User: How does this nanobody sit on the ribonuclease P protein component from Pseudomonadota?

Target: MPFQSAQRLRHKSEFDRVYREARRCGDAYFAIASCNTGRAFPRLGLSIAGRIVGNAVRRNRIKRLIRESFRQHQHELPPVDIVVNARSGARTADNAAIVRSLEKHWRTVIKQCASS

Starting nanobody: EVQLLESGGGLVQPGGSLRLSCAASGFSSYWNFMSWVRQAPGKGPEWVSAIYIHFESGDYADSVKGRFTISRDNSKNTLYLQMNSLRAEDTAVYYCAKDDFFGDRDLSYRGQGTLVTVSS

This is the structural model for those sequences.
Amino acid sequence: MPFQSAQRLRHKSEFDRVYREARRCGDAYFAIASCNTGRAFPRLGLSIAGRIVGNAVRRNRIKRLIRESFRQHQHELPPVDIVVNARSGARTADNAAIVRSLEKHWRTVIKQCASS
Amino acid sequence: EVQLLESGGGLVQPGGSLRLSCAASGFSSYWNFMSWVRQAPGKGPEWVSAIYIHFESGDYADSVKGRFTISRDNSKNTLYLQMNSLRAEDTAVYYCAKDDFFGDRDLSYRGQGTLVTVSS
């Protein structure tokens, strides 16, 4: 399943709106904010600080894992804008732990949208 | 424009306490997170702590966990770092930092820093 450029948050104003209007969830690995839109599809924004997750290599690995998980689940997700922040727990987590955390959070986003 | 001004540094004995402040302006209170970073003499920058807009609990480096507490006052747009049980290795210039991310872009802001010296 392709992940298209239209599904990315790119501009400061898009991130700011999500933070302003968000429903939230998180754990030791991620802090996630999402808000409803008038679009027909979900979008993803990444906010991953190298200083928190360790270095540029680890940052790029975590970004790839988030994008891949989003791409695999995009057809289950509601039409929300989602911002994913990494927390210090993600610094040393293995790929399986990161993927399990993301899958849990996608389910939470689905539930949060259904109960609004 | 984003402006960050750290204060509260000084000379303190081992085991002592200091409270750092960071006055922030030039951005909305709806930011993702703010953090503290320190740089000891002859070393690279070290992340110390972060606080996220949507979570009240702080996130800490292992070297300071249990001794340092990050907090903020939303009404004053001010970030704090309470430092207890200070050790010689905590000696550094402390910066508050704000990171803005736009997909693949990073914009980072720091103040000029405030010096903390832990010495007998």

Model: CDR1 and CDR2 cover target Tyr19 and the neighboring strands, while binder Phe33 and Trp47 meet target Ile52. Aspartates in CDR3 pair with target Arg8, Arg51, Arg59, Lys63 and Arg67. All structures and outcomes here are computed rather than measured. Numbering is sequential along each chain, not by an antibody scheme.

User: What does H54Q+F55N do in the first round?

Model: It gives a poorer predicted binder. In CDR2, His54 hydrogen-bonds to the backbone of target Tyr19, and Phe55 lies against target Cys25, Gly26 and Ala31. The variant cannot be placed reliably, so a need for rings here is only an inference.

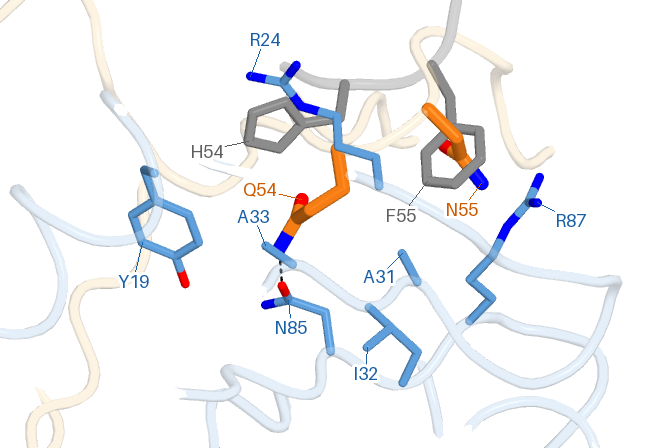
H54Q+F55N near target Tyr19, Arg24 and Ala31, with old side chains gray, new ones orange and target residues blue. In every panel, a dashed line is a polar contact in that particular model; the discussion ignores those that don't recur across predictions.

User: What about F102Y+D106E?

Model: It scores above the start and becomes the current lead. In CDR3, Tyr102 keeps phenylalanine's contacts with target His11 and Lys12, but not Phe15. Glu106 preserves the salt bridge to target Arg59, while binder Asp104 loses its bridge to Arg8. These contacts don't explain the gain.

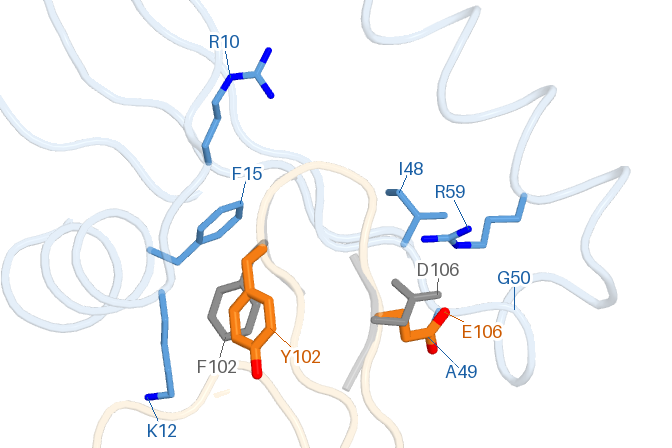
F102Y+D106E with target Lys12, Phe15 and Arg59.

User: And Y30E+F55L?

Model: The pair is computed to be unfavorable. CDR1's Tyr30 rests on target Tyr19 and Arg20, which glutamate only grazes. Phe55 spans target Arg24 through Gly26 and Ala31, whereas leucine reaches just Ala31. Either loss of packing could be responsible.

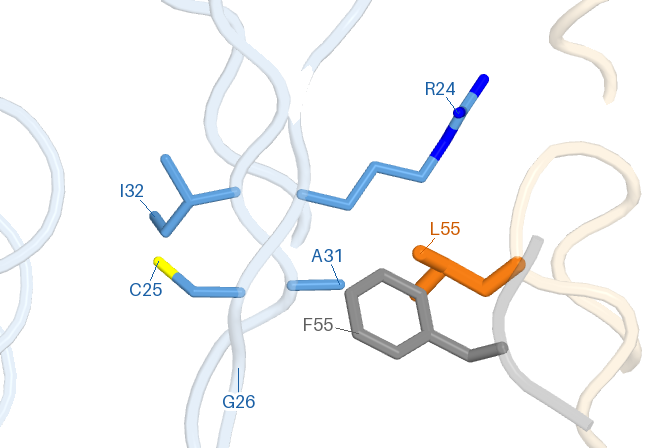
F55L with target Arg24, Cys25, Gly26 and Ala31.

User: How does F33L fare?

Model: It scores about level with the current lead, so Phe33 stays. This CDR1 ring touches target Ala49 and Ile52. Leucine keeps only Ile52, suggesting that a smaller hydrophobic side chain can suffice.

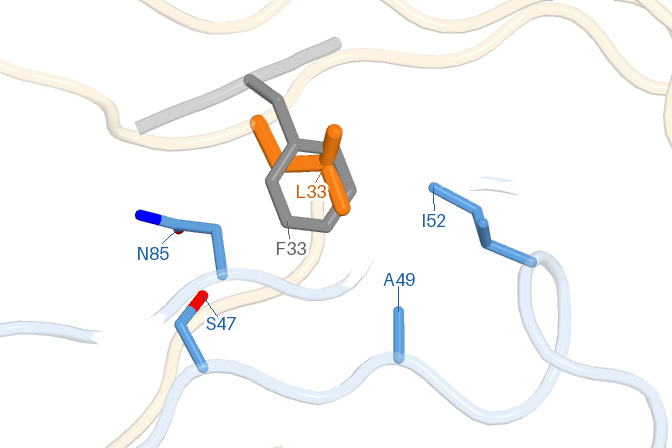
F33L with target Ala49 and Ile52.

User: What happens with N32G+D104W?

Model: The result is a poorer predicted binder. In CDR1, glycine removes Asn32's hydrogen bonds to target Tyr19, Ser47 and Asn85. In CDR3, tryptophan gives up Asp104's salt bridge to target Arg67 and finds no lasting partner. Both remove polar contacts, and their effects can't be separated.

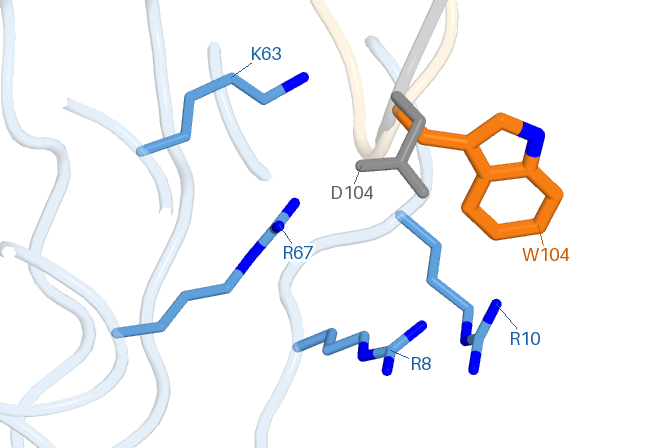
D104W with target Arg8, Arg10, Lys63 and Arg67.

User: What about W31Y?

Model: This substitution is computed to be favorable and joins the current lead. Both tryptophan and tyrosine at this CDR1 position merely brush target Tyr19, so the contacts offer no explanation.

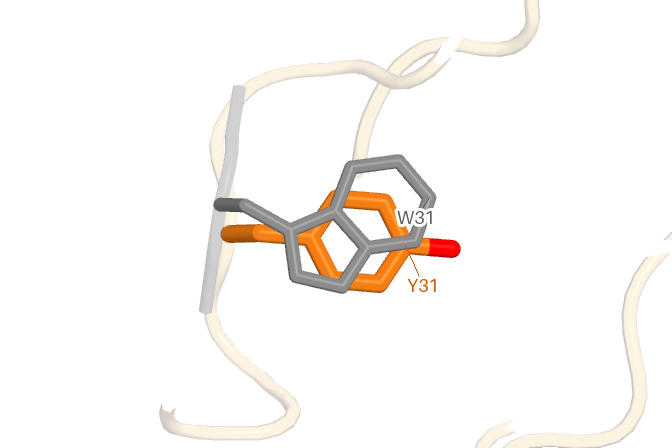
W31Y, with no target residue near enough to draw.

User: And Y30E+F101A+G103D?

Model: It is a better predicted binder, and all three substitutions carry forward. In CDR3, Gly103 hardly meets the target, but Asp103 forms a salt bridge with target Arg8, lies against Arg10, and hydrogen-bonds through its backbone to Leu46 and Lys63. Ala101 gives up phenylalanine's packing against target Ser47 and Ile48, keeps Ala49, and makes a backbone hydrogen bond to Ser47. Plausibly, less bulk lets the loop settle while the new acid complements a basic patch.

In CDR1, Glu30 trades packing against target Tyr19 and Arg20 for a backbone hydrogen bond to Lys12, though it sits near the like-charged Asp16. No single substitution can take the credit.

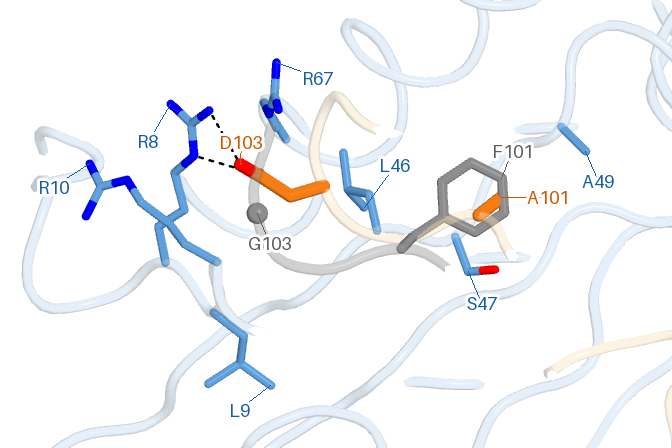
G103D and F101A with target Arg8, Arg10, Leu46, Ser47 and Ala49.

User: What does H54F do?

Model: It scores below the current lead. Phenylalanine keeps histidine's contacts and adds packing against target Ala22 and Arg24. However, binder Asn32 loses its hydrogen bond and packing with target Tyr19, which may cost more than the larger ring gains.

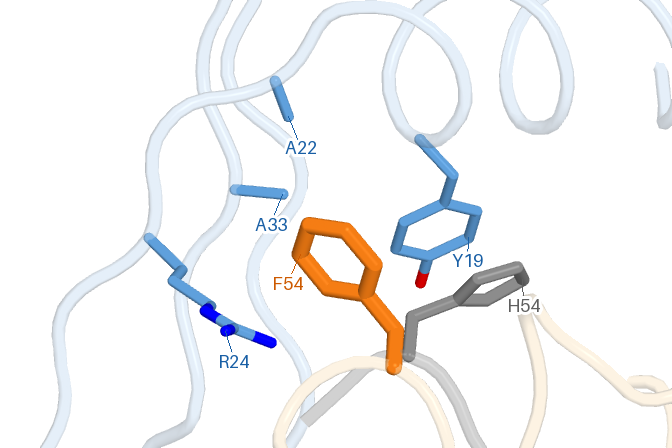
H54F with target Tyr19, Ala22 and Arg24.

User: How about S57F+S108E?

Model: This round is computed to be unfavorable. Both serines scarcely reach the target. Phe57 in CDR2 now meets target Ala31 and Arg87, and Glu108 in CDR3 forms a salt bridge with target Arg51. Binder Gly58 loses its backbone hydrogen bond to Arg87, a possible cost.

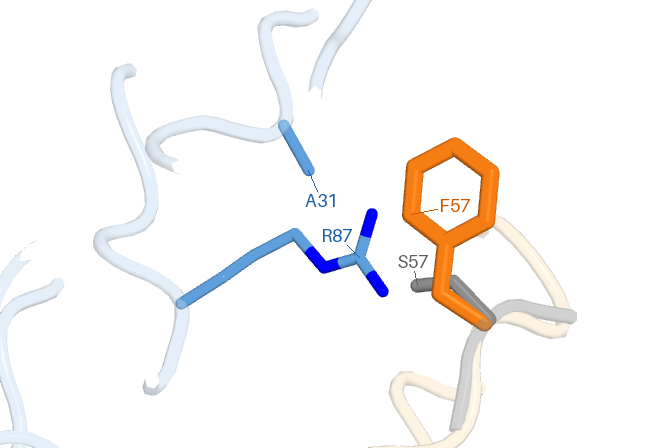
S57F with target Ala31 and Arg87.

User: And I53P?

Model: It makes a poorer predicted binder. Ile53 in CDR2 has no stable target contact, whereas proline rests against target Tyr19. Meanwhile binder Asn32 loses its hold on Tyr19 and its hydrogen bond to target Ser47. As with H54F, new packing seems to come at Asn32's expense.

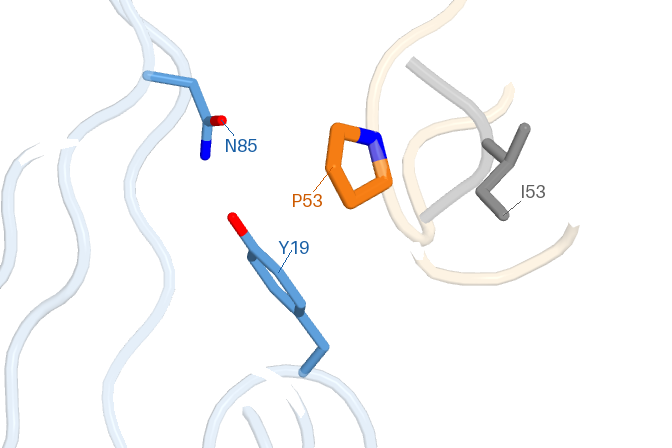
I53P with target Tyr19 and Asn85.

User: What comes of Y31H+Y102F?

Model: The pair scores below the current lead. His31 loses tyrosine's faint contact with target Lys12, and Phe102 keeps target Lys12 and Phe15 but drops His11. Binder Phe33 also comes away from target Ala49 and Ile52. Either tyrosine, or both, may matter.

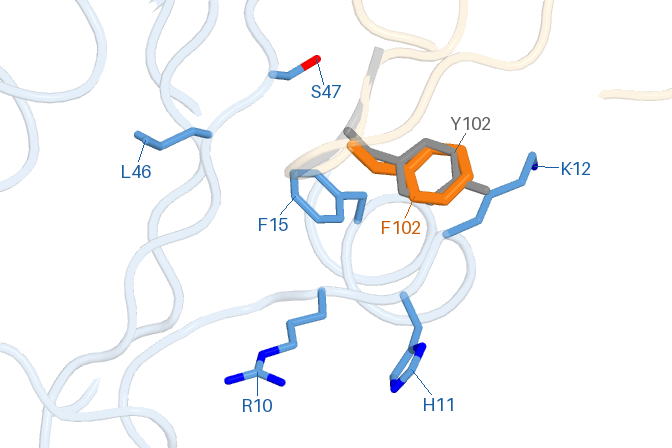
Y102F with target His11, Lys12 and Phe15.

User: What about S108E alone?

Model: It is computed to be unfavorable. Glutamate turns serine's glancing contact with target Arg51 into packing and a salt bridge, while binder Asp100 loses packing against target Lys12. The cause is unclear, though binder Asp99 already pairs with Arg51, so another acid may add little.

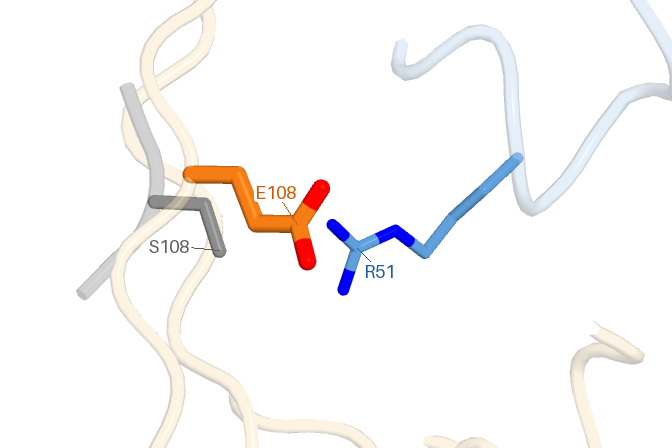
S108E with target Arg51.

User: How does N32Y+I53P+H54F do?

Model: It is a poorer predicted binder than the current lead. Tyr32 touches target Lys12 in place of asparagine's hydrogen bonds to Tyr19, Ser47 and Asn85. Pro53 and Phe54 both lie against target Tyr19, but position 54 loses its backbone hydrogen bond to target Arg24, and binder Asp100 its salt bridge to Lys12. The packing apparently cannot replace those polar contacts.

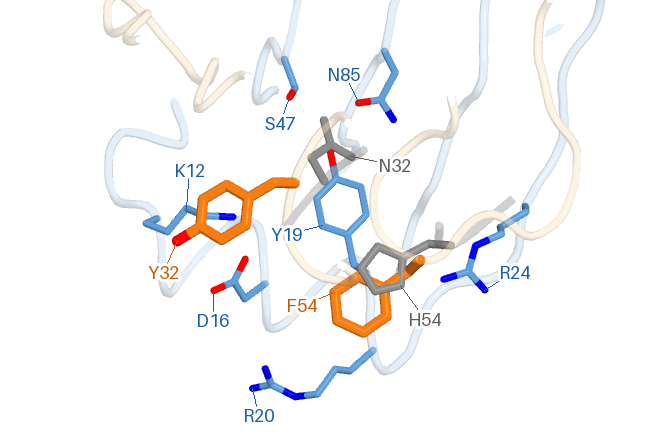
N32Y and H54F with target Lys12, Tyr19, Arg20, Ser47 and Asn85.

User: And I53P+H54F+S108E?

Model: Together they score below the current lead, as each does alone. Pro53 gains packing against target Tyr19, Phe54 gains it against Arg24, and Glu108 pairs with Arg51. Binder Asn32 again loses its hydrogen bonds to target Tyr19 and Ser47, reinforcing the inference that they matter.

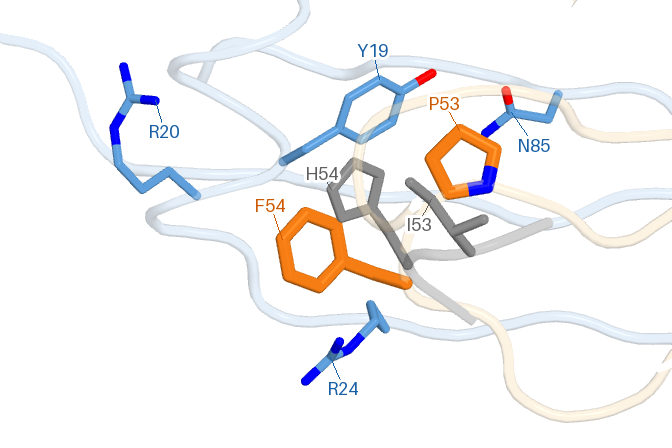
H54F and I53P with target Tyr19, Arg20, Arg24 and Asn85.

User: What does A50L+D59Q+A101D give?

Model: A far poorer predicted binder. In the current lead's CDR2, Ala50 touches target Ile52, and Asp59 forms a salt bridge with target Arg87 and hydrogen bonds with Ser88. CDR3's Ala101 sits against target Ala49. The variant has no reliable modelled position, so crowding at either alanine site and loss of the salt bridge are only possibilities.

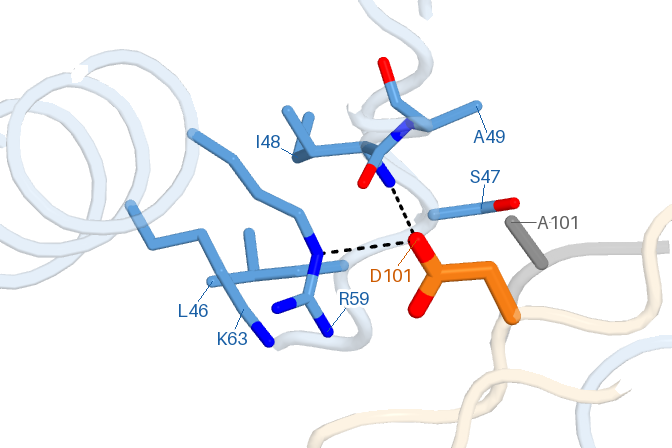
A101D with target Ser47, Ile48 and Ala49.

User: What about Y102D+D103E+E106Y?

Model: These CDR3 substitutions are computed to be unfavorable together. Asp102 keeps target Phe15 but loses the ring's contacts with His11 and Lys12. Glu103 pairs with target Arg8 and now Arg67, yet loses the backbone hydrogen bond with Leu46. Tyr106 still lies against target Arg59 but cannot form a salt bridge. Any of these losses could contribute.

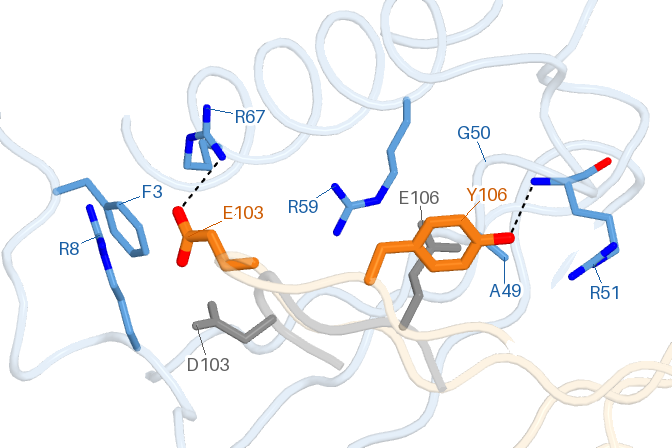
D103E and E106Y with target Arg8, Arg59 and Arg67.

User: Which design is best overall?

Model: The current lead, carrying Y30E+W31Y+F101A+F102Y+G103D+D106E, is a far better predicted binder than the start, and its interface is modelled with confidence.

Final nanobody: EVQLLESGGGLVQPGGSLRLSCAASGFSSEYNFMSWVRQAPGKGPEWVSAIYIHFESGDYADSVKGRFTISRDNSKNTLYLQMNSLRAEDTAVYYCAKDDAYDDRELSYRGQGTLVTVSS

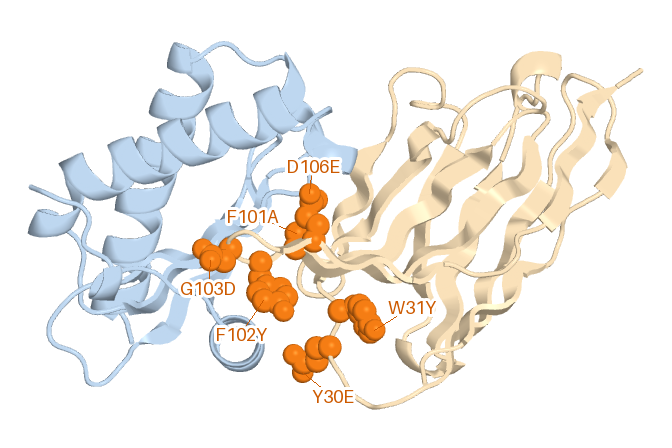
The whole final complex, with the target pale blue, the binder pale orange and side chains that differ from the start as orange spheres.

User: What does this target want from a binder?

Model: The predictions favor an acidic CDR3 matched to the basic surface. Binder Asp99 pairs with target Arg51, Asp100 with Lys12, Asp103 with Arg8, Asp104 with Arg8 and Lys63, and Glu106 with Arg59. A small residue at binder position 101 and tyrosine at 102 fit this arrangement, though both arrive alongside other substitutions. Tyrosine is favored over tryptophan at 31, for unclear reasons.

Elsewhere, the favored design keeps Asn32 hydrogen-bonded to target Tyr19, Ser47 and Asn85, with binder Ile53 and His54 unchanged. Binder Phe33, Trp47, Ala50 and Tyr52 give target Ile52 hydrophobic cover, with leucine tolerated at 33. Binder Phe55 lays a ring on the strands, and Asp59 engages target Arg87 and Ser88.

The predictions disfavor proline at 53, phenylalanine at 54, glutamate at 108 and especially the combination A50L+D59Q+A101D. Judge each added contact by what it displaces, since neither extra packing nor another salt bridge ensures a better predicted binder.